Q: The target is an MmcQ/YjbR family DNA-binding protein from Alphaproteobacteria.

Target sequence: MTRAEINAFCASLRAVTHVVQWGGADVWKVGGKVFAITWDDGVTFKASDMAYEILKDGPGIGPAPYMASRGLKWLKNYGADGLSDEALRAHLLASYDMVFAGLSKKAQAALAG

Starting binder: GELERLLRILKRDLYKILTENASKELVNKAADTAMEVLRYKQKHGMNTSTIKTLIRQFLMWLKKLGFTEEANYNARKYAELDPDFDLEAFLRSN

Computed backbone of the complex, before any changes:
Amino acid sequence: MTRAEINAFCASLRAVTHVVQWGGADVWKVGGKVFAITWDDGVTFKASDMAYEILKDGPGIGPAPYMASRGLKWLKNYGADGLSDEALRAHLLASYDMVFAGLSKKAQAALAG
Amino acid sequence: GELERLLRILKRDLYKILTENASKELVNKAADTAMEVLRYKQKHGMNTSTIKTLIRQFLMWLKKLGFTEEANYNARKYAELDPDFDLEAFLRSN
């Protein structure tokens, strides 16, 4: 998926907001919390323990820069060499769901409406 | 040993499922291998918390990939091995 296609997919999810930060990155949020960051060279997303452990040493995908040293389980996929389009969409949706599930119950209810 | 062989096969197959457009056959094979790891650990009195977490995360992952029939089928099998698994909540989730 291209950066534009990834951005379009993130924009299609419920109750998302978008801001440009960090020198031009597209930062995608739900309930004010980041679930995806798109760059020219790839996309950063939150990972489950399973996905992080299995994928962190794979070709074209790895721990998101600056996050592994802080104990954060985020992955960065670098272009088409890592994840297929179908897999990337699934990982982005899983990141969204994990971040959404971490919001307060009040926030979850407000955004589901 | 047997456990090490099962874990190596599982890791390889999970990598393919998490990175590619997986088949129904590979998905079911990985689920069976993961449950075999669990059964091995149960039989030998080993800690099961890590493999149970992996199986639950994998089953939810199958739903995100659109393998809902396979997810539900394997969830029913898994529920026989883990009495703390809320099968009904899983079946109702998207």

A: All the structures and outcomes here are computed predictions, not experimental measurements.

Q: With the starting binder as the reference, what does L14A in its first helix do?

A: This design is expected to be a weaker binder. The binder's L14 rests against the target's I54, whereas alanine hardly reaches it. Shortening the side chain probably gives up useful hydrophobic contact, and the reference keeps its leucine.

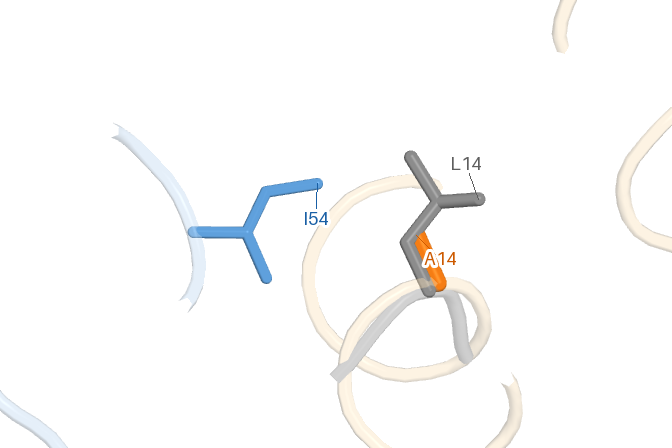
L14A is shown beside target I54, with the old side chain in gray, the new one in orange and the target in blue. These views use one predicted model apiece and draw its polar contacts as dashes; only those that persist from model to model count as bonds in the text.

Q: What about Y15W, one position along?

A: Binding is expected to stay about the same. Tyrosine lies against the target's I54, L55 and G58, and tryptophan keeps those contacts while extending to P59 and I61. Touching more of the target brings no clear benefit here, so Y15 stays.

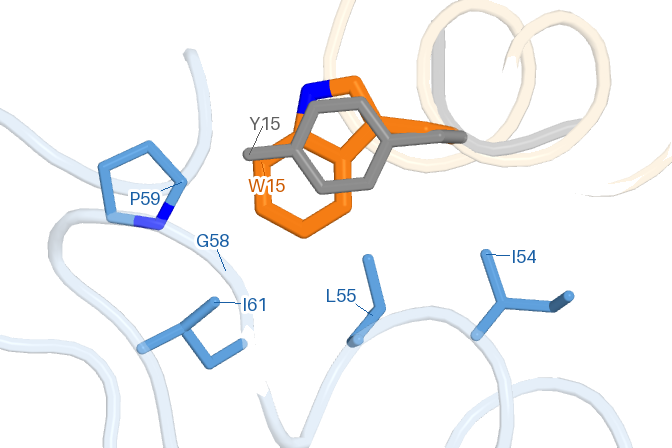
Y15W is shown with target I54, L55, G58, P59 and I61.

Q: How does L18S, also in the first helix, fare?

A: A far weaker binder is expected. In the reference, L18 nestles against the target's M50, I54 and L55, and its backbone hydrogen-bonds to the target's H91. With serine, the binder cannot be placed reliably on the target. A small polar side chain is presumably unable to cover that hydrophobic patch.

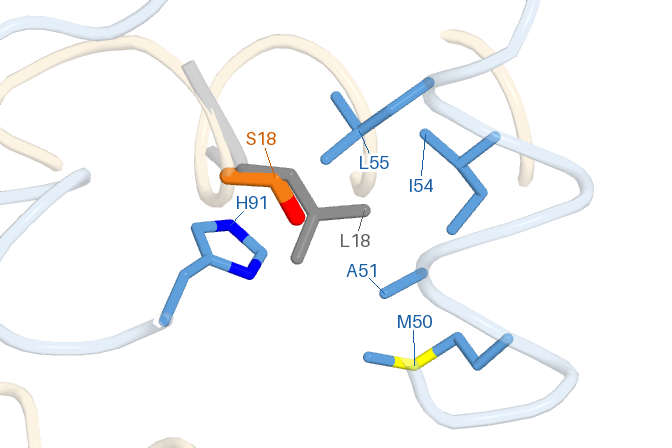
L18S is shown with target M50, A51, I54, L55 and H91.

Q: Back at binder position 14, what happens with L14W?

A: It is expected to make a weaker binder. Tryptophan retains leucine's contact with the target's I54 and adds M50, so the contacts alone do not explain the decline. Since alanine also falls short, leucine may simply have the more suitable size and shape.

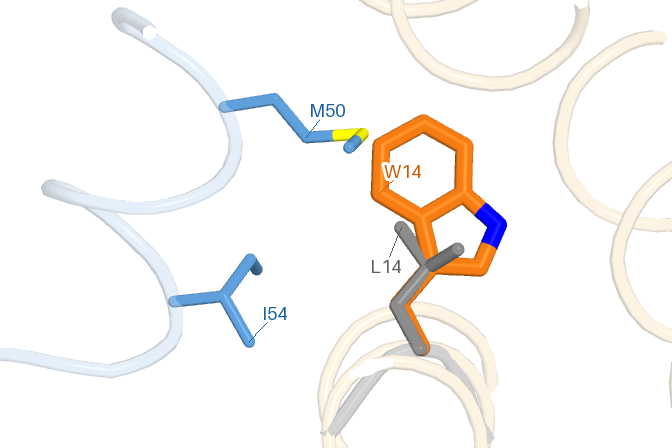
L14W appears beside target M50 and I54.

Q: And L18I?

A: That design is expected to be a much weaker binder. Leucine's fit against the target's M50, I54 and L55 gives way to an uncertain binding arrangement. Isoleucine is just as large and similarly hydrophobic, but it branches closer to the backbone, which suggests that shape matters here as well as chemistry.

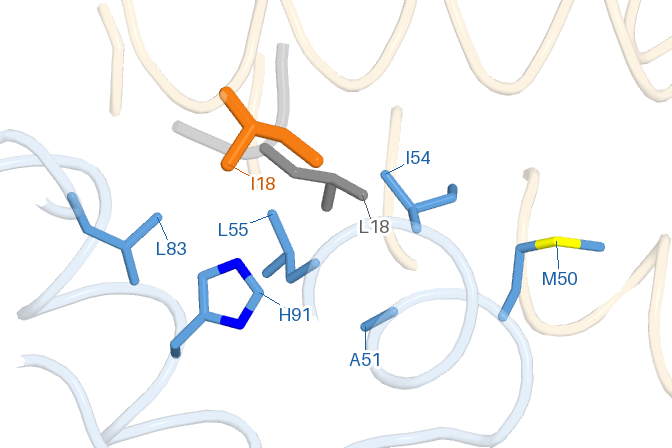
L18I is shown among target M50, A51, I54, L55, L83 and H91.

Q: What does L18P do?

A: Proline is also expected to give a far weaker binder, and no dependable complex emerges. It lacks leucine's reach toward the target's hydrophobic patch, and it has no backbone amide hydrogen to support the helix. Either could contribute, though serine and isoleucine suggest that losing leucine's fit is enough.

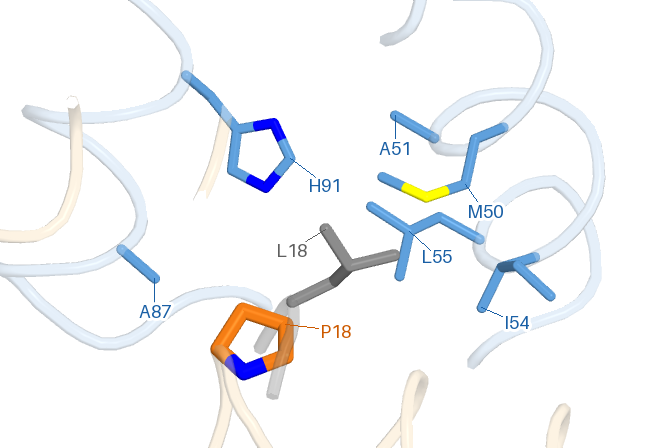
L18P is laid onto the reference's pose, with target M50, A51, I54, L55, A87 and H91.

Q: How does L14K compare with the reference?

A: The expectation is a much weaker binder. Where leucine sits against the target's I54, lysine leaves the whole placement in doubt. Putting a charge against a nonpolar surface is probably more costly than the size changes of alanine or tryptophan. The starting binder remains the reference.

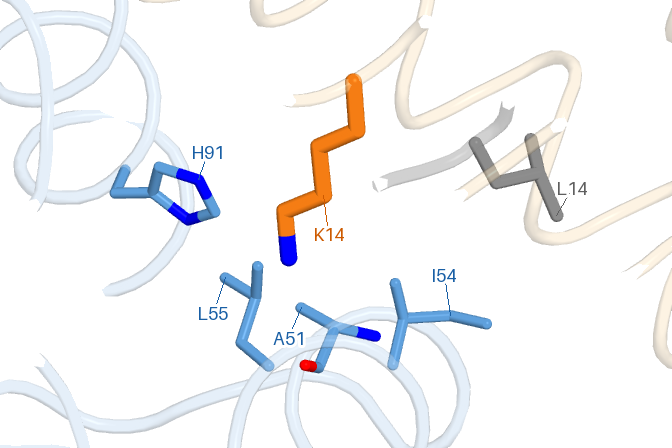
L14K is overlaid on the reference's pose, with target A51, I54, L55 and H91.

Q: In the binder's third helix, what comes of L65M?

A: This design is expected to be a stronger binder. L65 only grazes the target's A90, while methionine settles against E86, A87 and A90. Its longer, unbranched and flexible side chain seems better able to reach this target helix. The design with M65 becomes the reference.

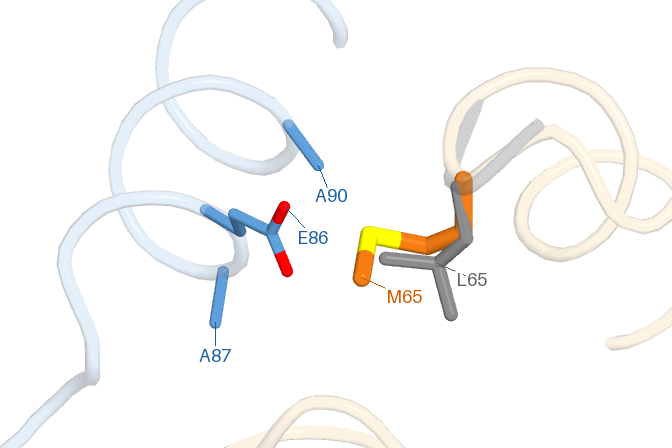
L65M is shown with target E86, A87 and A90.

Q: On that background, what is the effect of L18N?

A: It is expected to be a far weaker binder. In this reference, L18 contacts the target's M50, I54, L55 and H91, but asparagine yields no trustworthy pose. Although roughly leucine's size, it carries a polar amide that likely suits this largely nonpolar site poorly. L18 is retained.

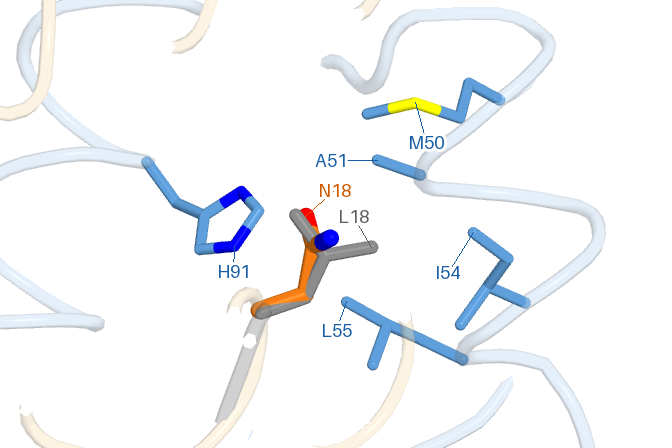
L18N appears with target M50, A51, I54, L55 and H91.

Q: What about E20Q, in the loop after the binder's first helix?

A: No real change in binding is expected. Glutamate and glutamine both merely brush the target's S84 and A87, so the charge at this peripheral position appears to matter little. The reference keeps E20.

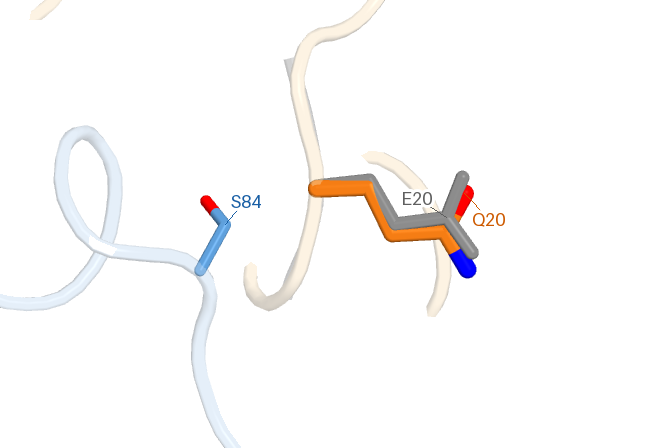
E20Q is shown near target S84.

Q: How does Y15R turn out?

A: It is expected to bind about as well as the reference. Tyrosine here contacts the target's I54, L55, G58 and P59. Arginine keeps I54 and G58, loses the others and donates a hydrogen bond to the backbone of I54. The gain may offset the losses, or the position may just be tolerant, as tryptophan also suggests. Y15 stays.

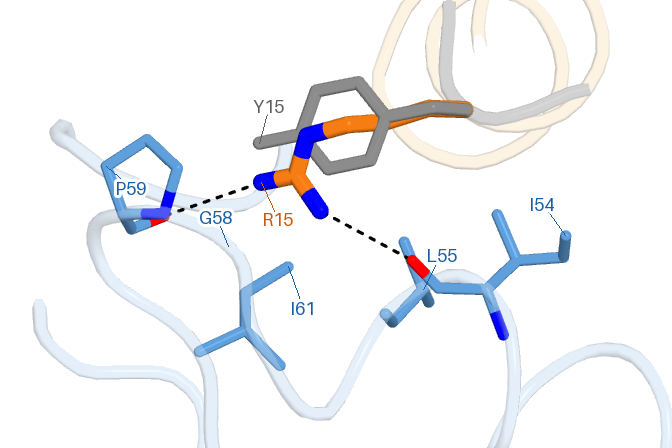
Y15R is shown with target I54, L55, G58, P59 and I61.

Q: What does Q57F do in the third helix?

A: A much weaker binder is expected. Glutamine lies against the target's M50 and hydrogen-bonds to its backbone. Phenylalanine cannot form that bond, and it contacts the target's S48 instead of M50. The binder's K64 gains contact with the target's L93, but that apparently cannot make up for losing the hold on M50. The mutation is dropped.

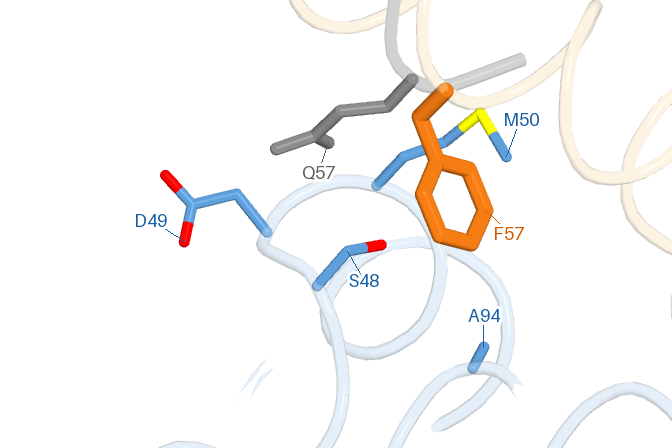
Q57F is shown with target S48, D49, M50 and A94.

Q: And W61D, a turn further along that helix?

A: This one is expected to be a far weaker binder too. Tryptophan covers the target's A90 and H91, and with aspartate there is no reliable bound arrangement. A short, charged side chain probably cannot replace the broad ring surface, so the reference is unchanged.

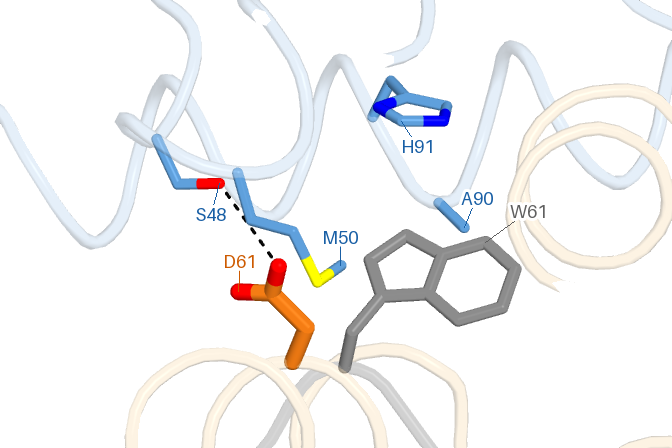
W61D appears with target S48, M50, A90 and H91.

Q: What is the outcome of K11I, in the first helix?

A: The design is expected to be a weaker binder, so K11 stays. Both lysine and isoleucine lean on the target's I54, and the contacts offer no explanation for the difference. Evidently a more hydrophobic residue does not always help, even beside a hydrophobic neighbor.

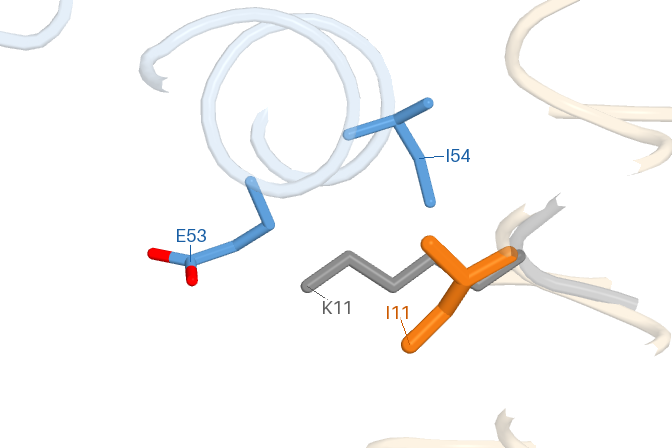
K11I is shown beside target E53 and I54.

Q: How does W61F fare?

A: Phenylalanine is expected to make a stronger binder. It meets the target's A90 and H91 just as tryptophan does, but contacts shift elsewhere. The binder's L18 now reaches target A51, its Q57 gains a hydrogen bond to the backbone of target D49, and its K64 touches target A90, while its Y15 loses target G58. The smaller ring may let the surrounding interface settle while preserving the aromatic surface that aspartate lacks. F61 joins M65 in the reference.

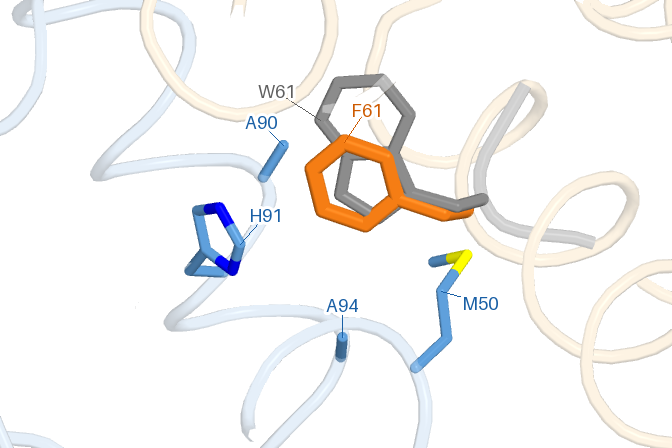
W61F is shown with target M50, A90, H91 and A94.

Q: What happens with L54W, in the binder's third helix?

A: A stronger binder is expected. Leucine contacts only the target's M50, whereas tryptophan spans M50, E53 and I54. The binder's L14 also picks up target M50, and its L18 loses target A51. The large ring plausibly helps by covering more of the patch that the first helix already uses. W54 is carried forward with F61 and M65.

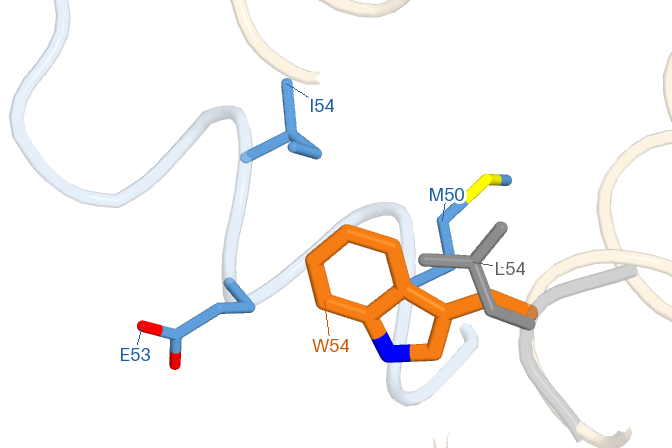
L54W is shown with target M50, E53 and I54.

Q: And E25K, in the binder's second helix?

A: Expected binding is essentially unchanged. Neither glutamate nor lysine makes lasting contact with the target, which is probably why reversing the charge has so little effect. The reference keeps E25.

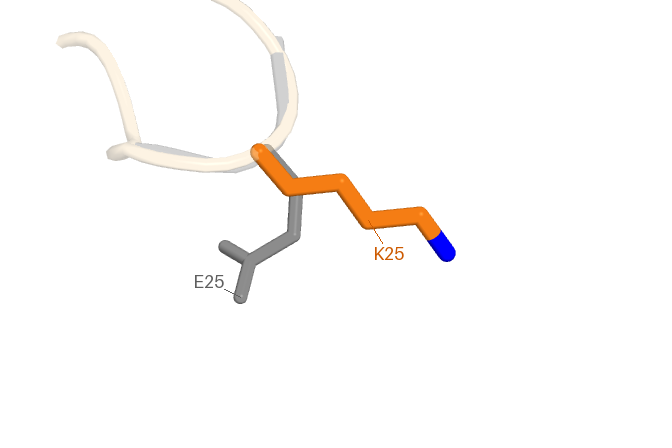
E25K is shown with no target residue close enough to be drawn.

Q: Which design comes out best overall?

A: The one carrying L54W+W61F+L65M, which is expected to be a far stronger binder than the starting design.

Its sequence is: GELERLLRILKRDLYKILTENASKELVNKAADTAMEVLRYKQKHGMNTSTIKTWIRQFLMFLKKMGFTEEANYNARKYAELDPDFDLEAFLRSN

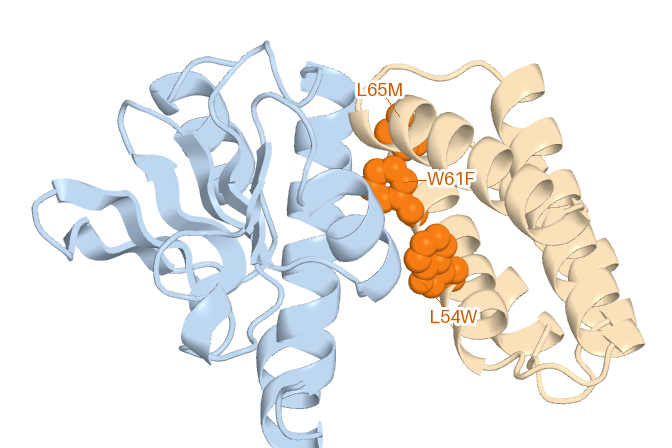
The whole complex is shown with the target in pale blue, the binder in pale orange and the side chains of L54W+W61F+L65M as orange spheres.

Q: What does this target want from a binder?

A: The predictions favor closely fitted hydrophobic cover over the target's M50, I54 and L55. Leucine is preferred at binder positions 14 and 18 over every alternative tried, with position 18 especially strict. Tryptophan at binder position 54 broadens that cover, and the binder's F58 also rests on M50. Along the target helix running from E86 to D97, the predictions favor an aromatic ring at binder position 61, phenylalanine more than tryptophan, and a flexible methionine at position 65.

Polar contacts border these patches in the modelled complex. The binder's Q57 hydrogen-bonds to the backbone of the target's D49 and M50, and is strongly preferred over phenylalanine. The binder's T19 forms a backbone hydrogen bond with target S84, and its K64 makes a salt bridge with target D97, though no mutation tests either. Binder positions 15, 20 and 25 tolerate the substitutions tried.

The predictions argue against shrinking, enlarging or charging the binder's L14, and against polar residues, isoleucine or proline in place of its L18. They also disfavor isoleucine at binder position 11, aspartate at 61, and trading the hydrogen-bonding side chain at 57 for a nonpolar ring.